Mutating an antibody against a bacterial Mut7-C ubiquitin domain

The target was a bacterial ubiquitin Mut7-C domain-containing protein, possibly just one domain of it. Its site comprised a face of strands and the adjoining loops, mixing charged and hydrophobic side chains.

Target sequence: MKKINIELRLFITLKQYLPEGSSEGRAVMSFDYGSTIGDIISILNIPVDQQKLILINGVSQGISDEINTRVLNDGDIVSMFPPVGGG

Starting antibody Fv: VH: EVQLQQSGPELVKPGASVKISCKASGYSLIVYRINWMKQSPEKSLEWIGEINLDTGSTTDNQKFKAKATLTVDKSSSTAYMQLKSLTSEDSAVYYCAREDFDYWGQGTSVTVSS VL: DIVLTQSPASLAVSLGQRATISCRASESLDPKGKYNIQWYQQKPGQPPKVLIYAASYLESGVPARFSGSGSGTDFSLNIHPVEEDDIAMYFCQQISESSATFGGGTKLEIK

Here is the predicted structure of the unmutated complex.
């Protein structure tokens, strides 16, 4: 099965969902080719009702569930932020 | 920790070309894409383009398309930027950075003098 | 095609006071593009260092006296209280799928 490598950067309270041994909210993880943002969320057991802002390589993907179908590319840096109250 | 090591300073004559390197090395993080930036003494930072270190594919700022050519040596994880037909307006410090702009090279000074 | 205009170009602030740096986009970044703004600090002889992601989220190790905010066309970086270590150039940046654009920079000095 062809694999891709993704760097995850989870911020603030979202850090709790990273694998043990992760350093400073960062981890590199392997996924199957064709994996999506939704697959990251599922594998990390991030609650489906947890709101999160997602960036891929510095570009905002938004907060909506539609983003969960976005296909990942090898070497993507995926950053996740909890929404801040009032902005 | 990611490290981006750039080649040393260049002093060149107008009309010449230079090739600047940016070698990626890391401990536990990924460097798959490299961005290039120009910083002149009197101007802000300008984005030149991005190159994928695995495929060699690029995304270029049209302003620099005729000036800069981005290439890669995949086996050494090294990105290159060639600047051609140099003029005094090309005198600047040039930086590389990975795709998230959180890790930058130390900069390469290019001075074009007549 | 987004142009970022920073103001002021130079700012002198007393120690302990507030510094506010403005970054204005040539068109509204709302709704999701407002999160494509990053802020950088650059000291002489060094590369830029990221301070803030997604308009308002601090990088690890950045002091809480730095903050970012904004939406639409108007974004700002605030430093309060200003300390001597903050003497530097500051840049905003907008990242898109096909480009990255920097503001013109702001030089912060202590008066």
């Amino acid at each position: 099965m062809k694999k891709i490598n993704i760097e995850l950067r989870l911020f603030i309270t979202l850090k709790q969902y990273l694998p043990e041994g992760s350093s400073e909210g960062r981890a590199v993880m392997s996924f199957d080719y064709g994996s999506t943002i939704g697959d990251i969320i599922s594998i990390l057991n991030i609650p489906v009702d947890q709101q999160k802002l997602i960036l891929i390589n510095g570009v905002s993907q938004g907060i909506s569930d539609e983003i969960n179908t976005r296909v990942l590319n090898d070497g993507d840096i995926v950053s996740m932020f909890p929404p801040v109250g009032g902005g | 920790e990611v490290q981006l090591q750039q080649s040393g300073p260049e002093l060149v004559k107008p009309g010449a070309s230079v090739k600047i390197s940016c070698k990626a090395s890391g401990y536990s993080l990924i460097v798959y894409r490299i961005n290039w930036m120009k910083q002149s003494p009197e101007k802000s930072l300008e984005w030149i383009g991005e190159i994928n270190l695995d495929t060699g594919s690029t995304t270029d700022n049209q302003k620099f398309k005729a000036k800069a050519t981005l290439t890669v040596d995949k086996s050494s994880s090294t990105a290159y930027m060639q600047l051609k037909s140099l003029t005094s307006e090309d005198s600047a410090v040039y930086y590389c950075a990975r795709e998230d702009f959180d890790y930058w090279g130390q900069g390469t000074s290019v001075t074009v003098s007549s | 095609d987004i142009v970022l205009t920073q103001s002021p170009a130079s700012l002198a602030v007393s120690l302990g006071q507030r510094a506010t740096i403005s970054c204005r986009a040539s068109e509204s970044l709302d709704p999701k593009g407002k999160y494509n703004i990053q802020w950088y600090q650059q000291k002489p002889g060094q590369p830029p260092k990221v301070l803030i992601y997604a308009a308002s989220y601090l990088e690890s190790g950045v002091p809480a006296r730095f903050s970012g905010s904004g939406s639409g066309t108007d974004f700002s970086l605030n430093i309060h209280p200003v300390e001597e270590d903050d003497i530097a150039m500051y840049f905003c940046q907008q990242i898109s799928e096909s480009s990255a654009t920097f503001g013109g920079g702001t030089k912060l000095e202590i008066k």

Heavy and light chain residues carry the prefixes H: and L:, and target residues none. Numbering is sequential along each chain. All structures and binding effects were computed, not measured. Each trial modified the best design so far, the incumbent, and was compared with it.

Trial 1 put arginine in place of H:Tyr32, which lay against Asp74 and Gly75 from CDR-H1. The predicted interaction gained strength, and the variant became the incumbent. Arginine kept both contacts and added a salt bridge to Asp74, so charge pairing with this acidic loop probably explained the gain.

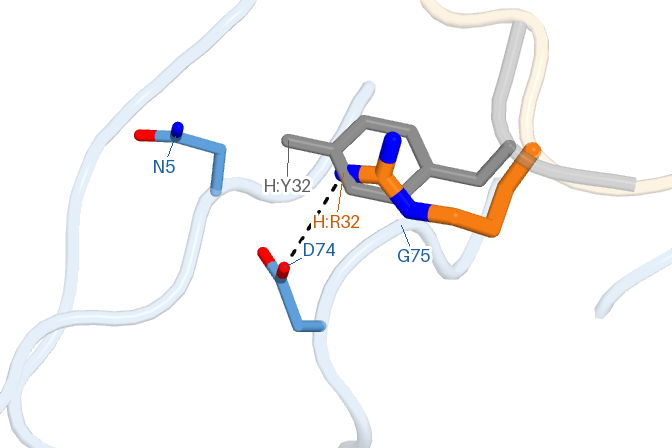
Arginine in place of H:Tyr32 near Asn5, Asp74 and Gly75, with the old side chain gray, the new orange and target residues blue. These views use one predicted model apiece and draw its polar contacts as dashes; the description keeps to bonds found in a majority of the models.

Trial 2 put serine in place of L:Lys34, a CDR-L1 residue with no lasting target contact. Predicted engagement persisted essentially unchanged, and the incumbent stayed. Serine made no stable contact either.

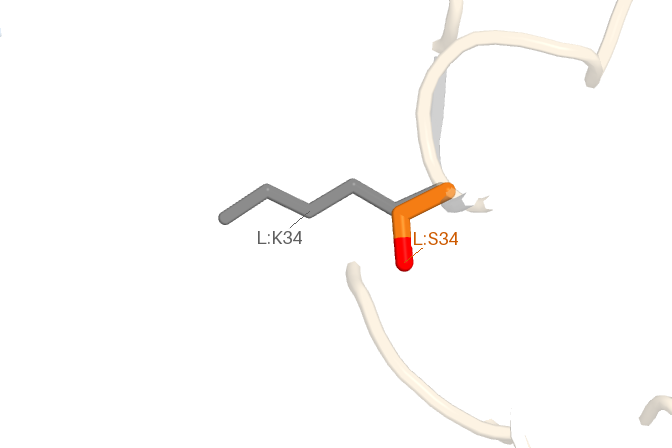
Serine in place of L:Lys34, with no target residue close enough to draw.

Trial 3 put arginine in place of framework residue L:Tyr53 and methionine in place of L:Leu58. The tyrosine hydrogen-bonded to Arg9 and rested on it, Phe11 and Phe81; the leucine grazed Phe11. The variant was predicted to bind about equally well and was not kept. Methionine still grazed Phe11, while arginine retained Phe81 but brought positive charge near Arg9. A new bridge from L:Glu97 to Arg70 may have compensated.

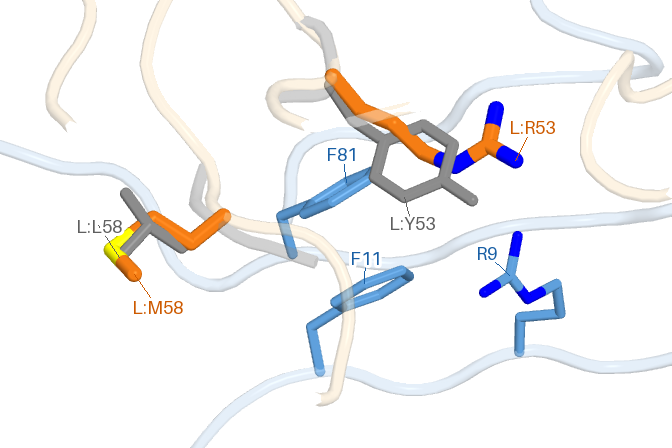
Arginine and methionine in place of L:Tyr53 and L:Leu58, near Arg9, Phe11 and Phe81.

Trial 4 put glutamine in place of H:Asp100 and serine in place of L:Ala54. The CDR-H3 aspartate touched Asn57 and Ile77 and hydrogen-bonded to the Gly58 backbone; the alanine met Leu55. The predicted grip was far looser, and the pair was dropped. No reliable pose emerged, leaving the cause unresolved.

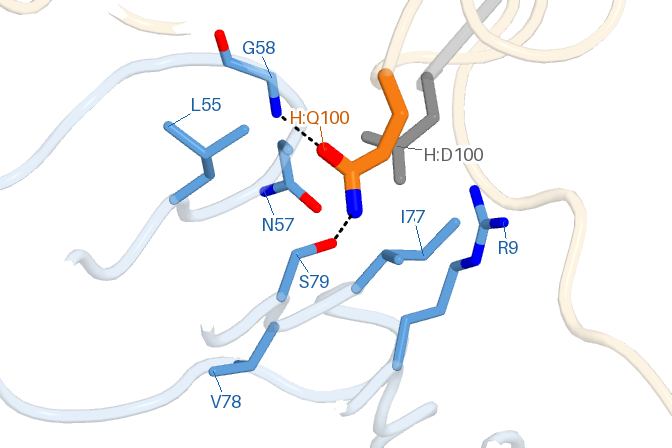
Glutamine in place of H:Asp100, near Arg9, Asn57, Gly58 and Ile77.

Trial 5 put phenylalanine in place of H:Tyr103, which brushed Arg26, and alanine in place of L:Tyr57. That CDR-L2 tyrosine covered Ile12, Leu53, Phe81 and Val84 and hydrogen-bonded to the Pro82 backbone. The predicted interaction lost much of its strength, so the incumbent stood. Phenylalanine settled against Arg26, but alanine reached only Phe81. Uncovering the hydrophobic patch was the likelier cause, though neither mutation was tested alone.

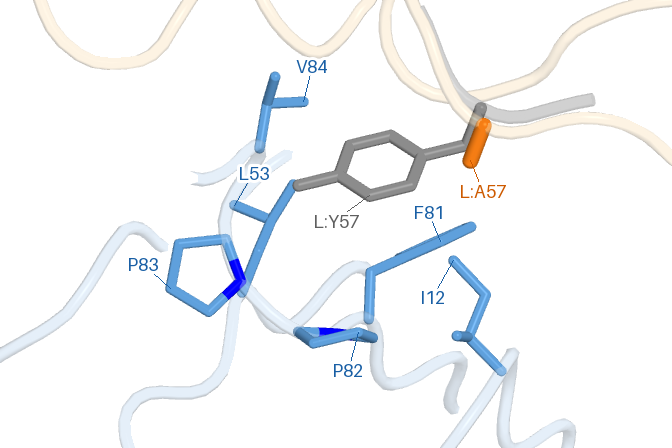
Alanine in place of L:Tyr57, near Ile12, Leu53, Phe81 and Val84.

Trial 6 put lysine in place of H:Arg98, which formed a salt bridge with Glu7, touched Ile77 and sat near the like-charged Arg26. Predicted engagement waned, and lysine was rejected. It kept the bridge but lost Ile77 and lay near Arg9, while H:Ile30 lost its contacts with Ile6 and Glu7. Arginine's broad guanidinium group apparently offered a fit that charge alone could not.

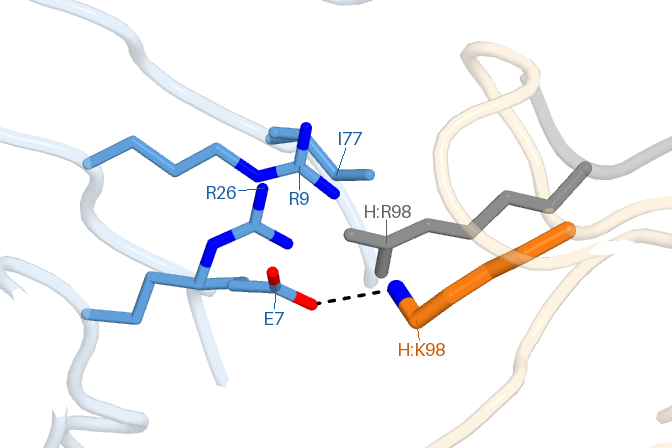
Lysine in place of H:Arg98, near Glu7, Arg9, Arg26 and Ile77.

Trial 7 put aspartate in place of L:Glu59, which paired with Arg9, and glycine in place of L:Ser96, which skimmed Val59. Modelled binding was about as good as the incumbent's, and neither was retained. The shorter acid paired with Arg26 instead, plausibly trading one bridge for another. Glycine still skimmed Val59, and CDR-L1 rearranged its hydrogen bonds around Ser60.

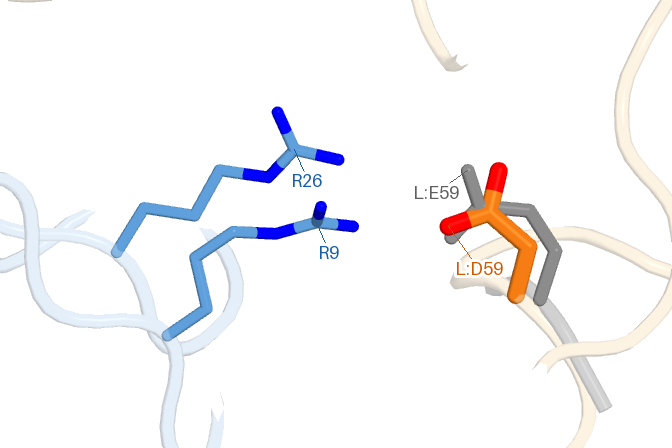
Aspartate in place of L:Glu59, near Arg9 and Arg26.

Trial 8 put threonine in place of H:Glu99 and leucine in place of H:Asp100. Both acids touched Asn57 and Ile77, and the aspartate also bonded to the Gly58 backbone. The predicted grip was tighter, making this the new incumbent. Both replacements held Asn57 and Ile77, and leucine also leaned on Arg9, although the Gly58 bond and a bridge from H:Asp102 to Arg26 disappeared. Less polar side chains probably suited Ile77, since burying a carboxylate is costly, but neither mutation could be credited separately.

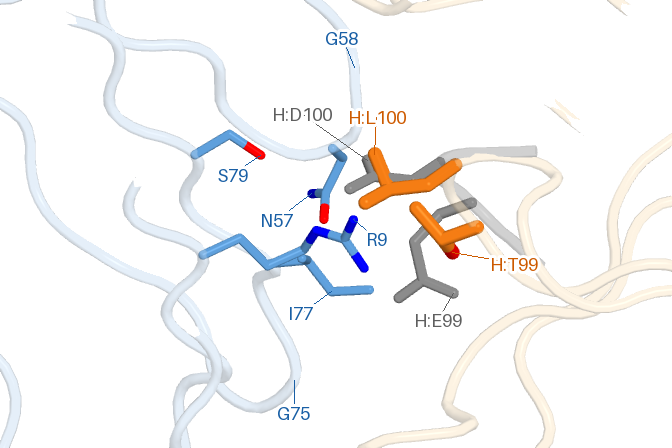
Threonine and leucine in place of H:Glu99 and H:Asp100, near Arg9, Asn57 and Ile77.

Trial 9 put phenylalanine in place of L:Tyr35, which lay on Leu53 and Ser60. The predicted interaction kept roughly its strength, and the incumbent remained. The ring now met Leu53 and Ile63, suggesting that the hydroxyl was dispensable.

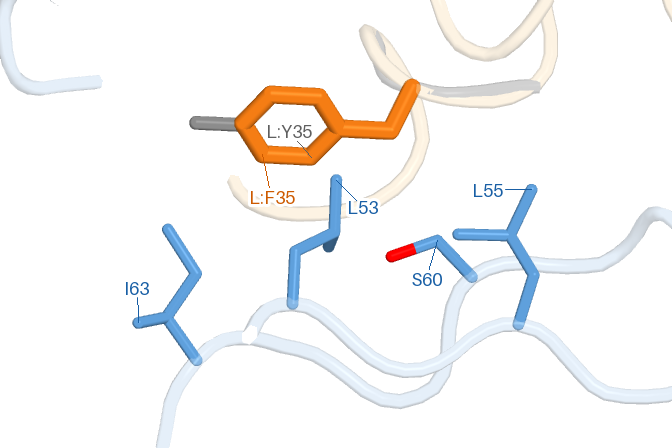
Phenylalanine in place of L:Tyr35, near Leu53, Ser60 and Ile63.

Trial 10 put lysine in place of H:Arg33, by then only brushing Asn57, and phenylalanine in place of H:Asp102, the CDR-H3 partner of Arg9. Predicted engagement waned sharply, and both were discarded. The complex could not be placed with confidence. Removing the acid facing Arg9 was a plausible but unisolated cause.

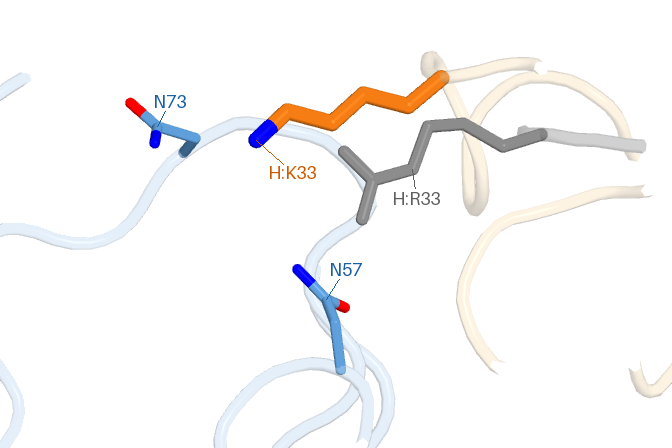
Lysine in place of H:Arg33, near Asn57 and Asn73.

Trial 11 put arginine in place of H:Thr99, which touched Asn57 and Ile77, and leucine in place of L:Ile95, which touched Gly58. The variant was expected to bind about equally well and was not adopted. Arginine gave up Ile77 but hydrogen-bonded to the Asn57 backbone, and leucine kept Gly58. Elsewhere H:Asp102 regained Arg26 while H:Arg32 lost its packing against Asp74, so gains and losses may have cancelled.

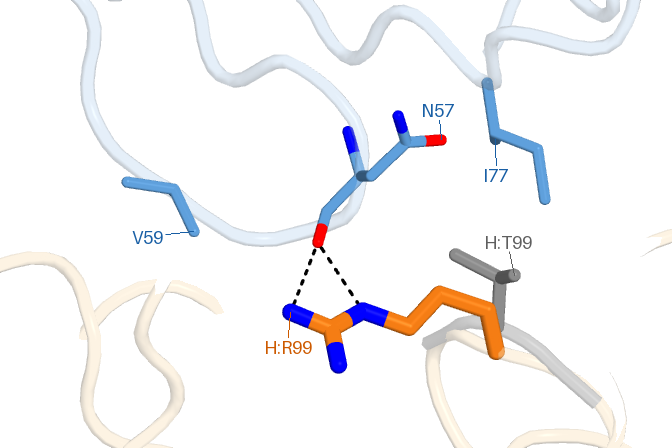
Arginine in place of H:Thr99, near Asn57, Val59 and Ile77.

Trial 12 put tyrosine in place of L:Glu97, which rested on Val59 from CDR-L3. The predicted grip was neither appreciably tighter nor looser, and glutamate stayed. Tyrosine kept Val59 and added a hydrogen bond to Gln61, which perhaps merely replaced one with water.

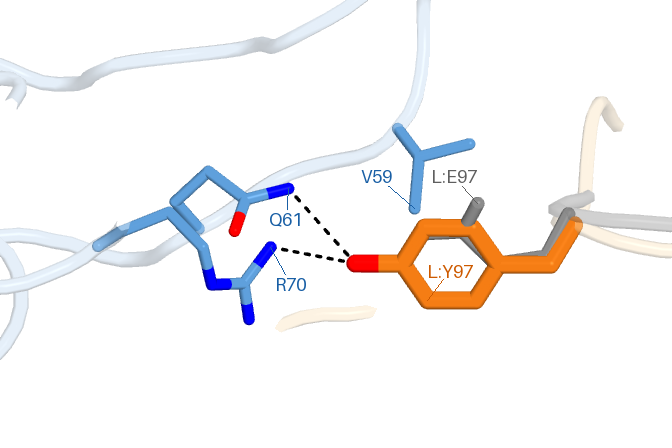
Tyrosine in place of L:Glu97, near Val59, Gln61 and Arg70.

Trial 13 put threonine in place of H:Ser28, which scarcely reached Val28. The modelled interaction held about the same strength, leaving the incumbent in place. Even with its extra methyl group, threonine only grazed Val28.

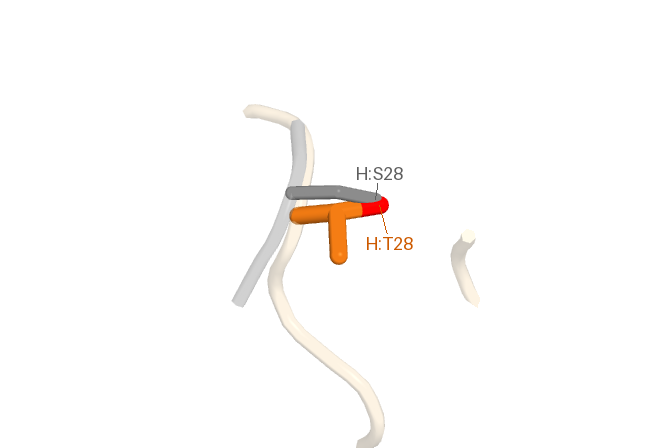
Threonine in place of H:Ser28, with no target residue close enough to draw.

Trial 14 put isoleucine in place of L:Leu58, in glancing contact with Phe11 and Gly87. Predicted engagement was much as before, and leucine remained. Isoleucine merely brushed Phe11, consistent with a peripheral position.

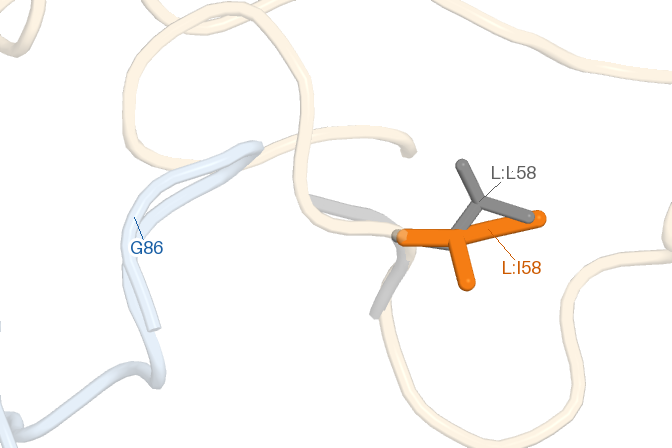
Isoleucine in place of L:Leu58, near Gly86.

Trial 15 put arginine in place of L:Tyr57 and glutamine in place of L:Glu59. The tyrosine covered Ile12, Leu53, Phe81 and Gly85 and bonded to the Pro82 backbone; the glutamate bridged Arg9 and Arg26. The variant was predicted to bind far worse and was rejected. No dependable pose was found. Charging the hydrophobic patch or neutralizing the acid could each have hurt.

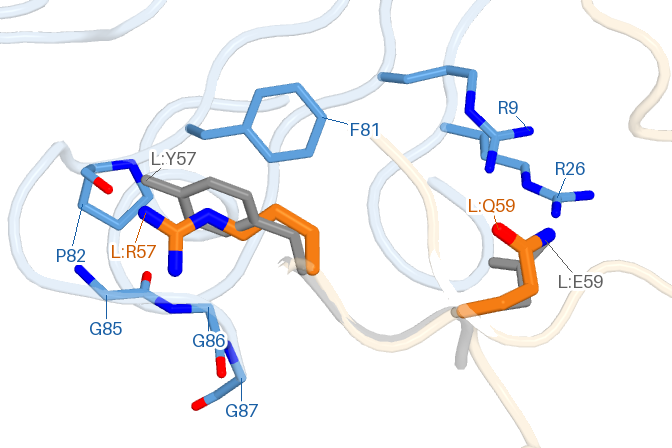
Arginine and glutamine in place of L:Tyr57 and L:Glu59, laid onto the earlier pose near Arg9, Arg26 and Phe81.

Trial 16 put serine in place of L:Lys32, which touched Gly62 and bonded through its backbone to Ser60, and phenylalanine in place of L:Tyr57 on the hydrophobic patch. The predicted grip was about the same, and the incumbent held. Serine preserved the backbone bond. Phenylalanine lay on Ile12, Phe81 and Pro82 without a hydrogen bond, suggesting that the ring mattered more than the hydroxyl.

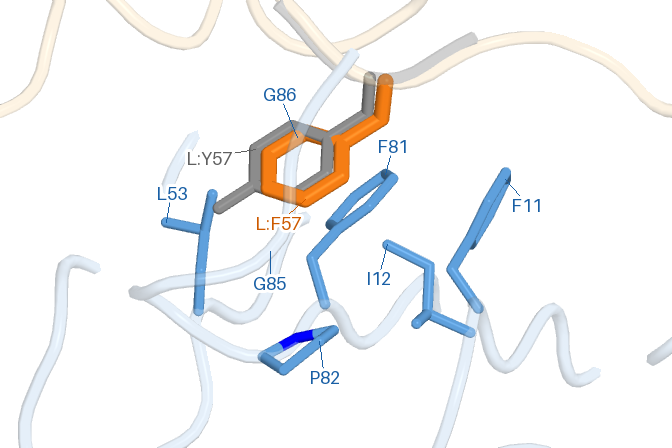
Phenylalanine in place of L:Tyr57, near Ile12, Leu53, Phe81 and Pro82.

Trial 17 put lysine in place of H:Arg98, the partner of Glu7, and arginine in place of L:Tyr57, over Ile12, Leu53 and Phe81. The predicted interaction weakened greatly, and neither was kept. There was no trustworthy pose. Lysine alone had been predicted to hurt less in an earlier background, so losing the ring probably added to the damage.

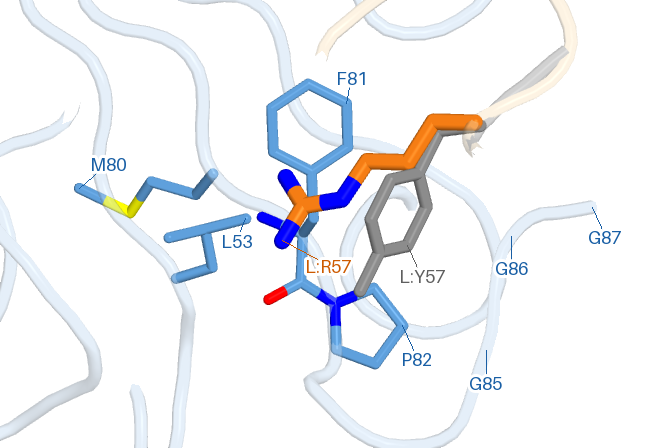
Arginine in place of L:Tyr57, laid onto the earlier pose near Leu53, Phe81 and Pro82.

Trial 18 put histidine in place of H:Asp102, which formed a salt bridge with Arg9. Predicted engagement fell steeply, and aspartate stayed. Histidine only skimmed Glu7, Arg9, Arg26 and Ile77, while H:Leu29 lost Arg26 and H:Ile30 lost Glu7. This single mutation suggested that the acid helped seat the heavy chain, consistent with the earlier variant carrying phenylalanine here.

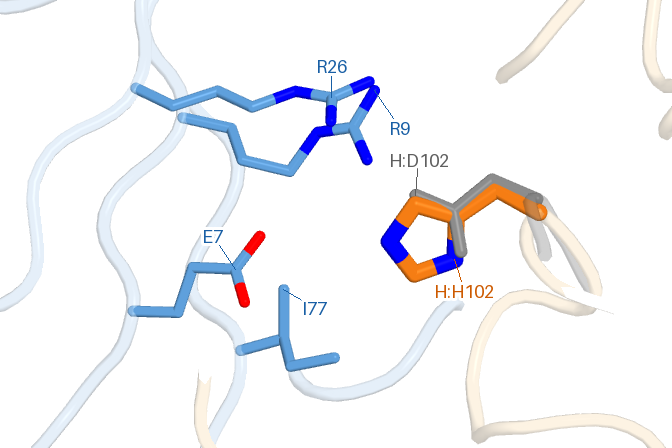
Histidine in place of H:Asp102, near Glu7, Arg9, Arg26 and Ile77.

The best design was that of trial 8, carrying H:Arg32, H:Thr99 and H:Leu100. It had a confidently modelled interface and was predicted to bind far better than the start.

Final sequence: VH: EVQLQQSGPELVKPGASVKISCKASGYSLIVRRINWMKQSPEKSLEWIGEINLDTGSTTDNQKFKAKATLTVDKSSSTAYMQLKSLTSEDSAVYYCARTLFDYWGQGTSVTVSS VL: DIVLTQSPASLAVSLGQRATISCRASESLDPKGKYNIQWYQQKPGQPPKVLIYAASYLESGVPARFSGSGSGTDFSLNIHPVEEDDIAMYFCQQISESSATFGGGTKLEIK

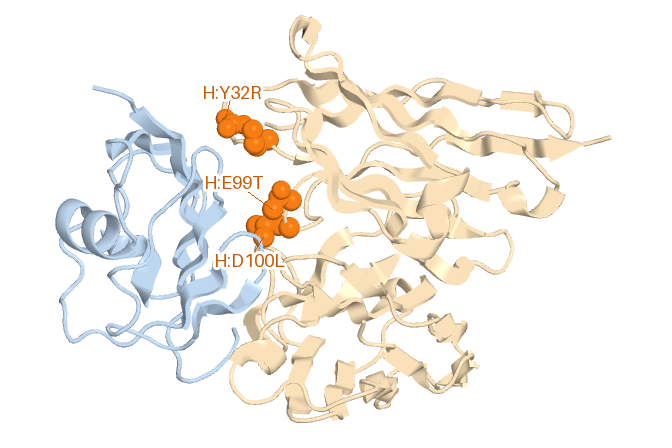
The whole final complex, with the target pale blue, the binder pale orange and the changed side chains as orange spheres.

For this target, the predictions favored matched charges beside well-covered hydrophobic surface. Single mutations supported arginine at H:32 against Asp74, arginine at H:98 against Glu7, and aspartate at H:102 against Arg9. Paired mutations pointed to an aromatic ring at L:57 over Ile12 and Phe81, and to threonine and leucine together at H:99 and H:100 over Ile77, although H:99 also accepted arginine. Either acid served at L:59, facing Arg9 and Arg26, while substitutions at H:28, L:34, L:35, L:58 and L:97 made little difference. The predictions argued against removing the H:102 acid, substituting lysine at H:98, or putting a small or charged side chain at L:57.